# Side-chain changes in a minibinder against bovine TRM112-like protein

The binder covered a surface of bovine multifunctional methyltransferase subunit TRM112-like protein made up of a largely hydrophobic helical patch, flanked by basic side chains, and an extended stretch leading to the acidic C-terminal tail.

Target sequence: MRLLTHNLLSSHVRGVGPRGFPLRLQATEVRINPVEFNPDFIVRMIPKVEWAALLEAADHLHLIQVPKEPIQGYEHNEEFLRKMHHVLLEVEVLEGTLQCPESGRVFPISRGIPNMLLSDEETET

Starting binder, 80 residues: GPGPRMIADIYPEEDDDDDDDDDVEVLEVTLEIYDSPNSPPFRIEMIAKRLKDAYDQVRSIASKLDFDDDEVEFRFKKIQ

Computed backbone of the complex, before any changes:
Amino acid sequence: MRLLTHNLLSSHVRGVGPRGFPLRLQATEVRINPVEFNPDFIVRMIPKVEWAALLEAADHLHLIQVPKEPIQGYEHNEEFLRKMHHVLLEVEVLEGTLQCPESGRVFPISRGIPNMLLSDEETET
Amino acid sequence: GPGPRMIADIYPEEDDDDDDDDDVEVLEVTLEIYDSPNSPPFRIEMIAKRLKDAYDQVRSIASKLDFDDDEVEFRFKKIQ
């Protein structure tokens, strides 16, 4: 699971609504998987990132030098774009958990894939 | 149409039988996000029980991204 994926996923446990985000990440195995740099994609994604959620996940993974907020003029700053490309797309959580902050439901991550399975009782009708 | 383009990649060659209703039907869900026609898509992979649960995640993601319908594709694959 990449950190951009973490930033996009929510818990849909019955009744949590918008409080099902951000998911609390705990990682037990992480890898770096190189990805071809696409600056235009990163430029487009930066304004869509929930930055506080990204910082929390990055802090848990001990990623250093993640800016506290998007820098002014980021669209033309290759150093910033390459750093965000690395943080968002190249860091992969292979094993761990995602926890719904409202319900406390724990979703496992196995082989890089988050298991977002809900029981019938957890699903809205 | 409302929301991203939905593509069900169900591989029914081994499962046209809908009588497994007591067991959880497990889906591997792949959401593909296309930034441009000539670049590789960003893929989001997850496990879901039901098509409805997969749609709820896709709607949430599409709302956050505010992408055009042709920039996002959503694929389902049965994992049984």

However plausible, all structures and binding effects here were computed, not measured.

In the starting model, the binder's second strand laid Phe42, Ile44 and Met46 against the target, and its Ile47 formed backbone hydrogen bonds with target Pro114 and Met116. Binder Ile61, Lys64 and Leu65, on the helix, gathered around target Leu8, while binder loops made salt bridges to target Arg44 and Asp120. Each trial was built on and compared with the best design so far, called the reference.

1. R50H with K52Q was evaluated for its effect on binding, and the prediction was unfavorable. In a binder loop, Arg50 had formed a salt bridge with target Asp120, which the shorter, mostly neutral histidine hardly reached. Binder Gln52, on the helix, lost the hydrogen bond that lysine had made to the backbone of target Glu124. The acidic tail may favor long, positive side chains. Neither change was kept.

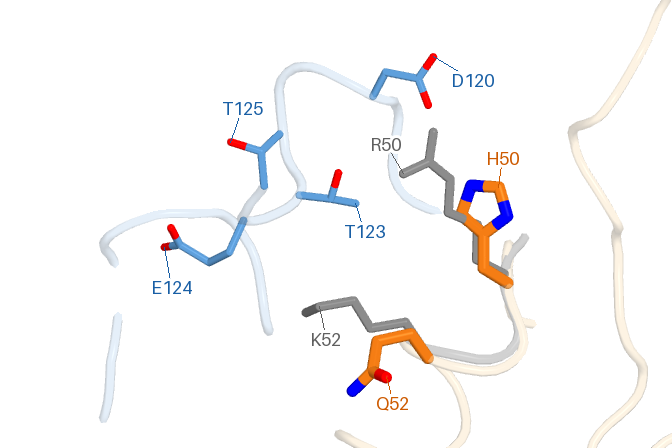
R50H and K52Q near target Asp120, Thr123 and Glu124, with old side chains in gray, new ones in orange and target residues in blue. These views use one predicted model apiece and draw its polar contacts as dashes; only those that persist from model to model count as bonds in the text.

2. In the model, I47K with S60E rendered the binder no more or less sticky toward the target. Binder Lys47 preserved the strand's backbone bonds and its packing against target Ile113 and Asn115, but brought a positive charge near target Arg111. On the binder helix, Glu60 hydrogen-bonded to target Ser10 and His12, which serine had only grazed. A gain and a penalty may have cancelled, and the reference stood.

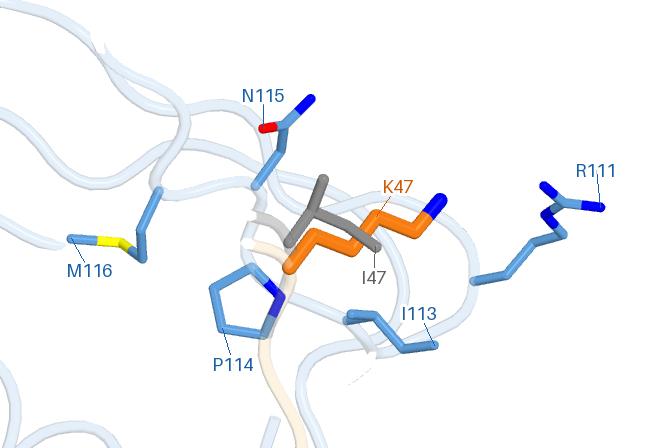
I47K beside target Arg111, Ile113 and Asn115.

3. With D35H, the predicted association with the target seemed to hold. This binder loop position gave up its salt bridge to target Arg44 but still rested against target Phe41, suggesting that the bridge was dispensable or offset by small gains elsewhere. The change was not adopted.

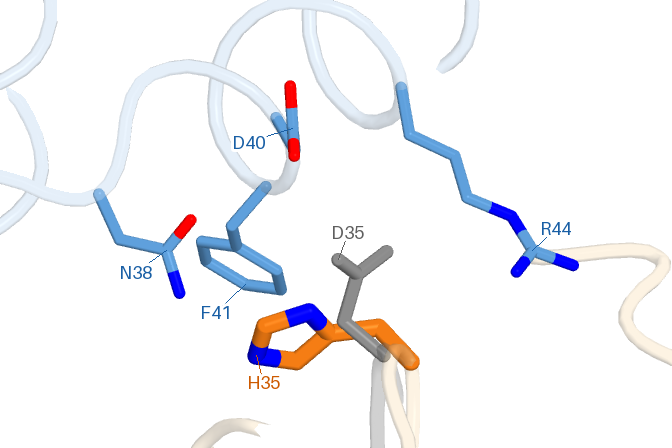
D35H near target Phe41 and Arg44.

4. Checked in silico, P2S with I47L looked like a large binder upgrade. Binder position 2 had no lasting target contact before or after. Binder Leu47, like isoleucine, lay against target Ile113 and Asn115 and kept both backbone bonds. Elsewhere, binder Val26 met target Leu117, and binder Arg50 reached target Leu118 and Thr123. Leucine branches farther from the backbone and may have seated the strand better, although neither change was tested alone. Both entered the reference.

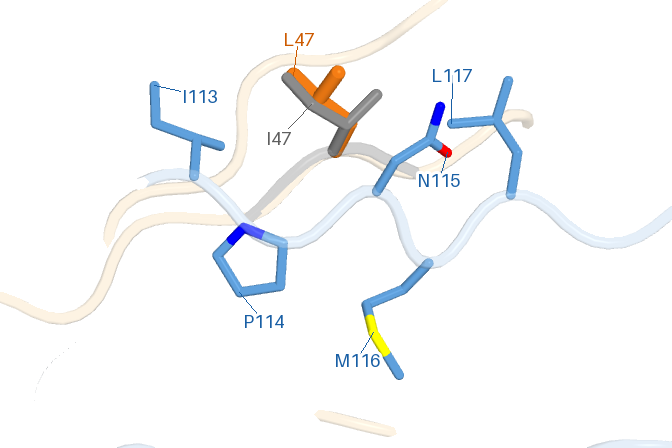
I47L against the target stretch from Ile113 to Leu117.

5. The predicted affinity of the D35H and K49F variant sank far below that of the reference. Binder His35 lost the salt bridge to target Arg44, and Phe49, in another binder loop, traded the bridge to target Asp120 for contact with target Leu118. Binder Leu47 also lost target Ile113 and its backbone bond to target Pro114. Since D35H alone had been neutral earlier, the bulky phenylalanine was the likelier cause. Both were dropped.

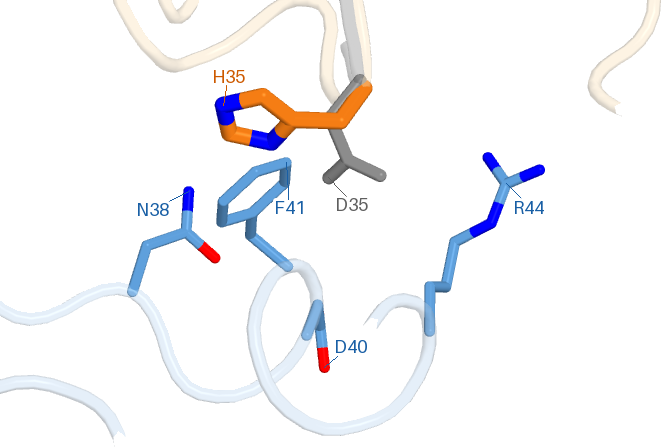
D35H with target Asn38, Phe41 and Arg44.

6. According to the structural model, L47K with K64I greatly decreased binding. Binder Lys47 sat near the like charge of target Arg111 and no longer touched target Ile113. On the binder helix, Ile64 stayed against target Leu8 but could not reproduce lysine's hydrogen bonds to that residue's backbone and to target Ser10. The salt bridges to target Asp120 also disappeared. Either change could have been costly, and neither was kept.

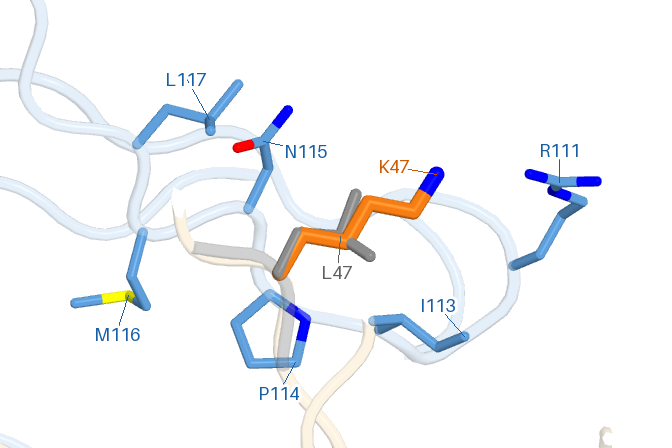
L47K near target Arg111, Ile113 and Asn115.

7. L47M was evaluated for its effect on binding, and the computed call was unfavorable. Binder Met47 retained leucine's packing partners and backbone bonds, so its own contacts did not explain the result. Farther away, binder Asp19 approached the like-charged target Asp120, and binder Arg50 left target Thr123. Leucine stayed in the reference.

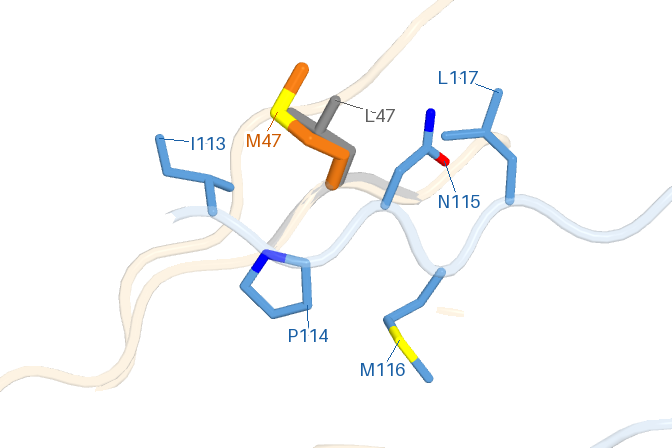
L47M alongside target Ile113, Pro114, Asn115 and Met116.

8. As modelled, L47V with D53Q made the binder much less sticky toward the target. The smaller binder Val47 kept the backbone bonds but touched target Leu117 in place of Ile113. Binder Gln53, on the helix, gained a hydrogen bond to the backbone of target Leu118 as binder Arg50 lost its own. Binder Val26 and Met46 also shed contacts, hinting at a poorer fit along the strands. The pair was discarded.

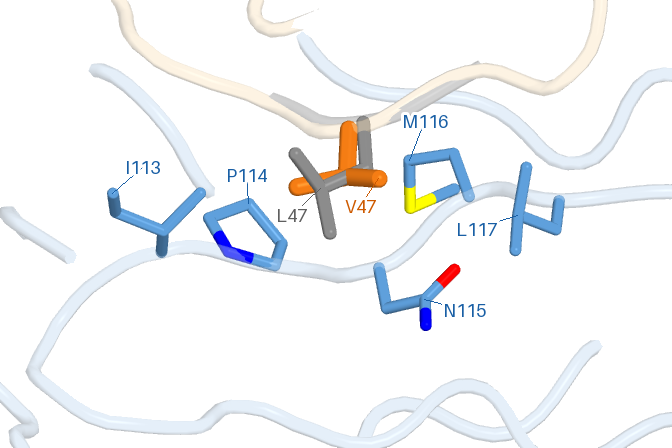
L47V with target Ile113, Asn115 and Leu117.

9. With F67L, the modelled association seemed to improve. In a binder loop, Phe67 had leaned on target Arg44, Met45 and Lys48, whereas leucine made no persistent contact. Binder Leu65 shifted its packing from target Met45 to Lys48, and binder Glu71 lost its salt bridge to target Arg44. These contacts offered no clear reason for the gain. F67L was carried forward.

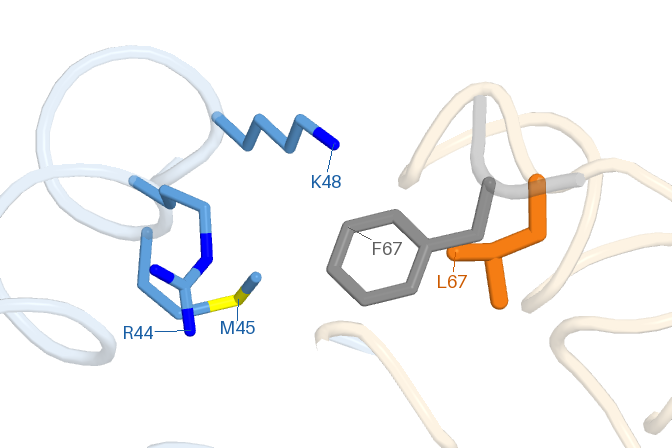
F67L near target Arg44, Met45 and Lys48.

10. An in silico check of D53E pointed to a binder downgrade. In the reference, binder Asp53 hydrogen-bonded to target Thr123. Glutamate lay against target Leu118 and Thr123 without that bond, and binder Arg50 lost its contact with the same threonine. With the charge unchanged, the extra length probably suited this spot less well. Aspartate was retained.

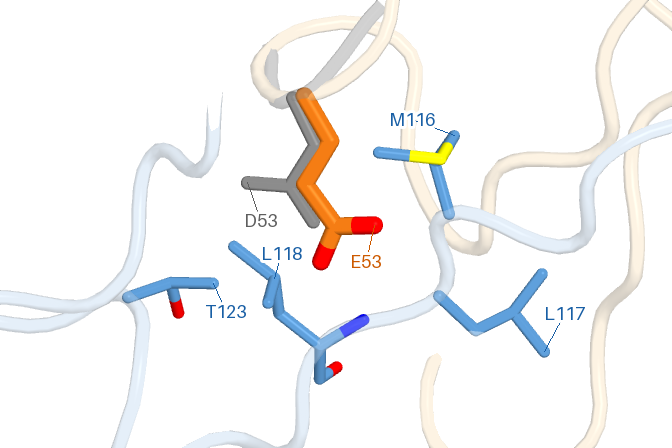
D53E beside target Leu118 and Thr123.

11. The computed affinity of the K49S and Q57M variant rose slightly above that of the reference. Binder Ser49 stayed against target Leu117 and exchanged the salt bridge to target Asp120 for a hydrogen bond to the backbone of target Leu118. On the binder helix, Met57 gave up glutamine's contacts with target Leu9 and Ser10, kept target His12 and reached target Met116, a plausible hydrophobic partner. The credit could not be divided, and both changes joined the reference.

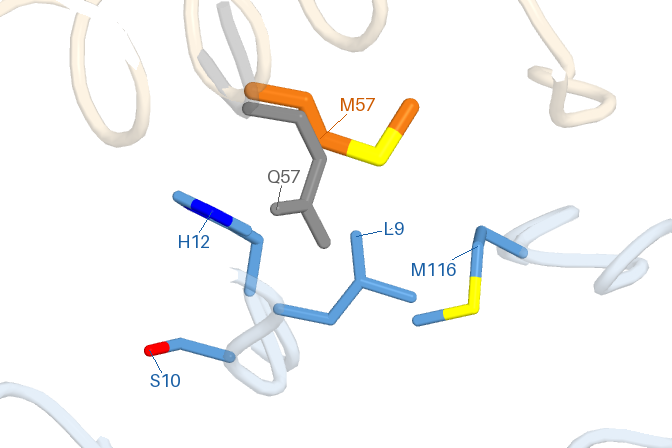
Q57M among target Leu9, Ser10, His12 and Met116.

12. According to the model, A48L with D56R left binding essentially unaffected. Both binder positions had been marginal to the interface. Leu48, on the binder strand, now met target Met116, and Arg56, on the binder helix, lay against target His12 and formed a salt bridge with target Glu124. Losses elsewhere, including binder Met46 against target Met116, may have offset these additions. The reference was unchanged.

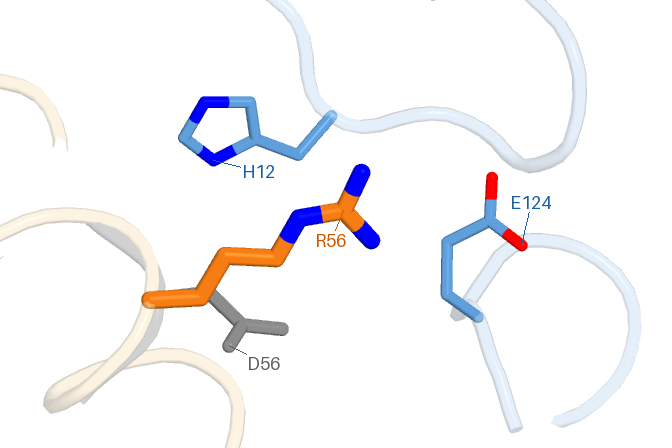
D56R with target His12 and Glu124.

13. D53E with D56R was assessed for its effect on binding, and the prediction was neutral. Binder Glu53 again lacked the hydrogen bond to target Thr123, while binder Arg56 touched target His12 and Glu124, this time without a salt bridge. Arginine may have compensated for glutamate, though D53E alone had been tested on an earlier reference. Neither was adopted.

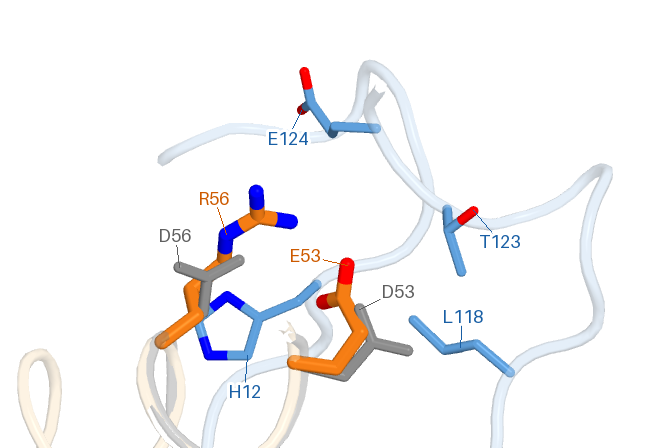
D53E and D56R near target His12, Leu118, Thr123 and Glu124.

14. In the prediction, D9Q with L47V rendered the binder less sticky toward the target. Binder loop position 9 made no stable target contact with either side chain. Binder Val47 once more swapped target Ile113 for Leu117, and binder Ser49 lost its packing against that leucine. The repeat suggested that valine fitted less well than leucine, although it was never tested alone. Both changes were set aside.

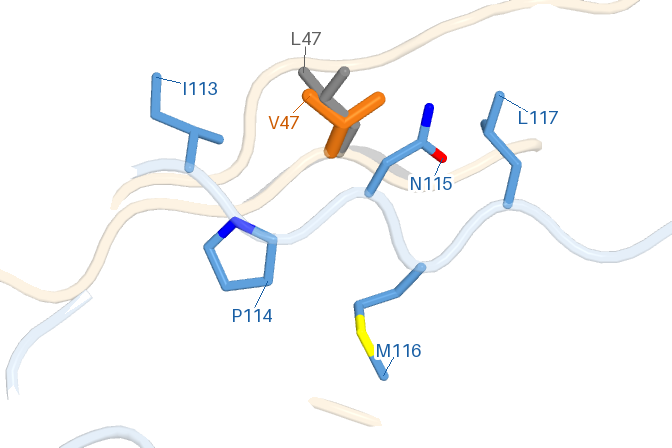
L47V along the target segment from Ile113 to Leu117.

15. With D35H, the computed association again seemed to hold. Binder His35 remained against target Phe41 and replaced the salt bridge to target Arg44 with a hydrogen bond and packing. A negative charge appeared unnecessary here, and the reference stayed as it was.

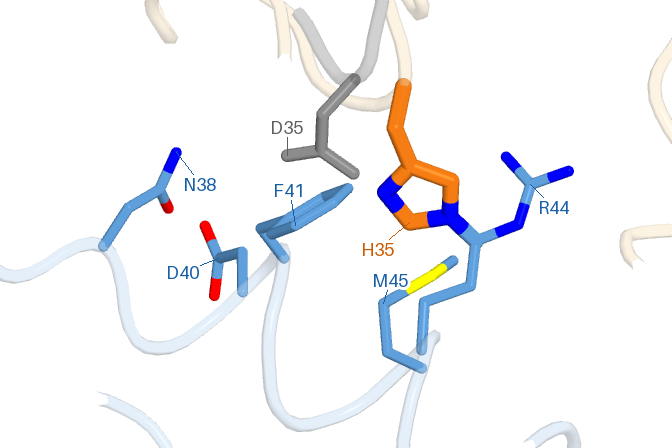
D35H beside target Phe41, Arg44 and Met45.

16. Checked in silico, S60Y with D66Q looked like a large binder downgrade. Binder Tyr60 pressed against target Ser10 and His12, where serine had only brushed the histidine. Gln66, in a binder loop, stayed at the fringe near target Lys48, and binder Asp21 came close to the like-charged target Asp120. The contacts did not readily explain so large a loss. Neither change was kept.

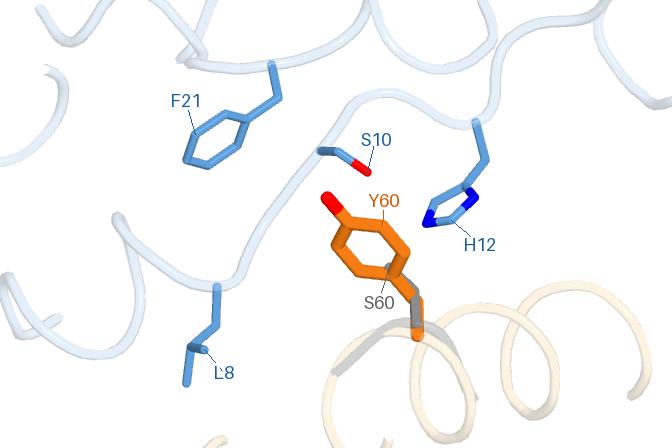
S60Y near target Ser10, His12 and Phe21.

17. The expected affinity of the A8W and D53M variant fell below that of the reference. Binder loop position 8 found no steady target partner before or after. Binder Met53 touched target His12, Leu118 and Thr123 but lost the hydrogen bond to the threonine, and binder Leu47 slipped off target Ile113. Added nonpolar contact may have been a poor trade for these, though the tryptophan could also have contributed. Both were dropped.

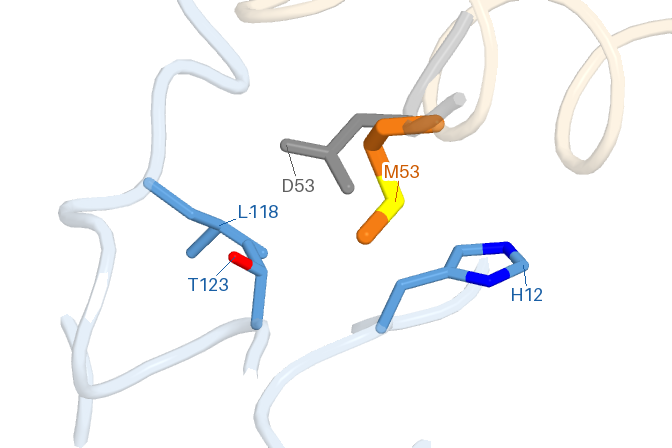
D53M with target His12, Leu118 and Thr123.

18. According to the structural model, A48Y with S49I sharply decreased binding. The binder shifted on the target: its Tyr48 took up the backbone bonds to target Pro114 and Met116 that binder Leu47 had made in the reference, and its Ile49 lay against target Met116 instead of Leu117. Binder Asp35 lost target Phe41 and Arg44, and binder Phe42 lost target Arg2. The strand pairing had apparently slipped by one residue, and the pair was rejected.

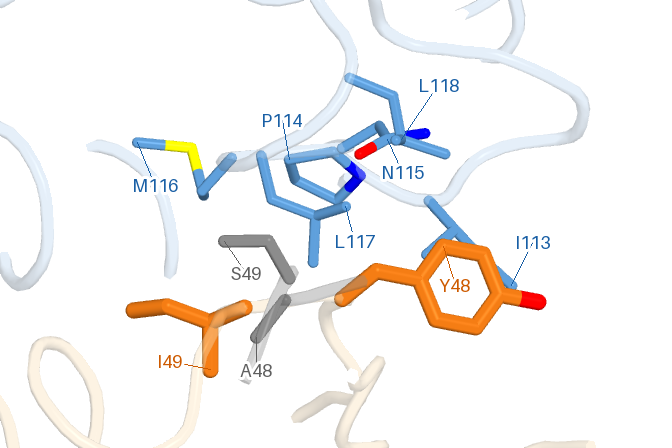
A48Y and S49I against the target stretch from Ile113 to Leu118.

The best design overall carried P2S, I47L, K49S, Q57M and F67L. It was predicted to bind far better than the starting binder, and its interface was modelled with confidence.

Final binder: GSGPRMIADIYPEEDDDDDDDDDVEVLEVTLEIYDSPNSPPFRIEMLASRLKDAYDMVRSIASKLDLDDDEVEFRFKKIQ

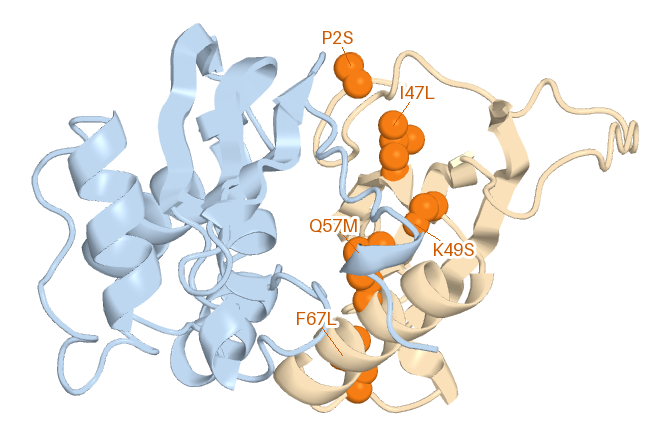
The whole final complex, with the target in pale blue, the binder in pale orange and the side chains that differ from the start as orange spheres.

The predictions favored a binder strand paired through position 47 with the backbone of target Pro114 and Met116. Leucine, lying against target Ile113 and Asn115, did best there; methionine was worse, as were the paired changes that replaced it with valine or lysine. Hydrophobic binder residues carried much of the remaining interface, though they were never varied: Phe42 against target Leu4, Phe41 and Leu89, Met46 against target Leu9 and Met116, and Ile61 and Leu65 against target Leu8.

Near the acidic tail, the predictions favored keeping binder Arg50 opposite target Asp120 and the short binder Asp53 bonded to target Thr123. On the binder, serine at 49 together with methionine at 57 helped slightly, leucine was preferred to phenylalanine at 67, and position 35 accepted aspartate or histidine. The changes to avoid, on the evidence of paired trials only, were bulky hydrophobic residues at binder position 49, tyrosine at 48 or 60, and isoleucine in place of Lys64. Extra contacts often brought no predicted benefit, especially when they came at the expense of the strand's fit.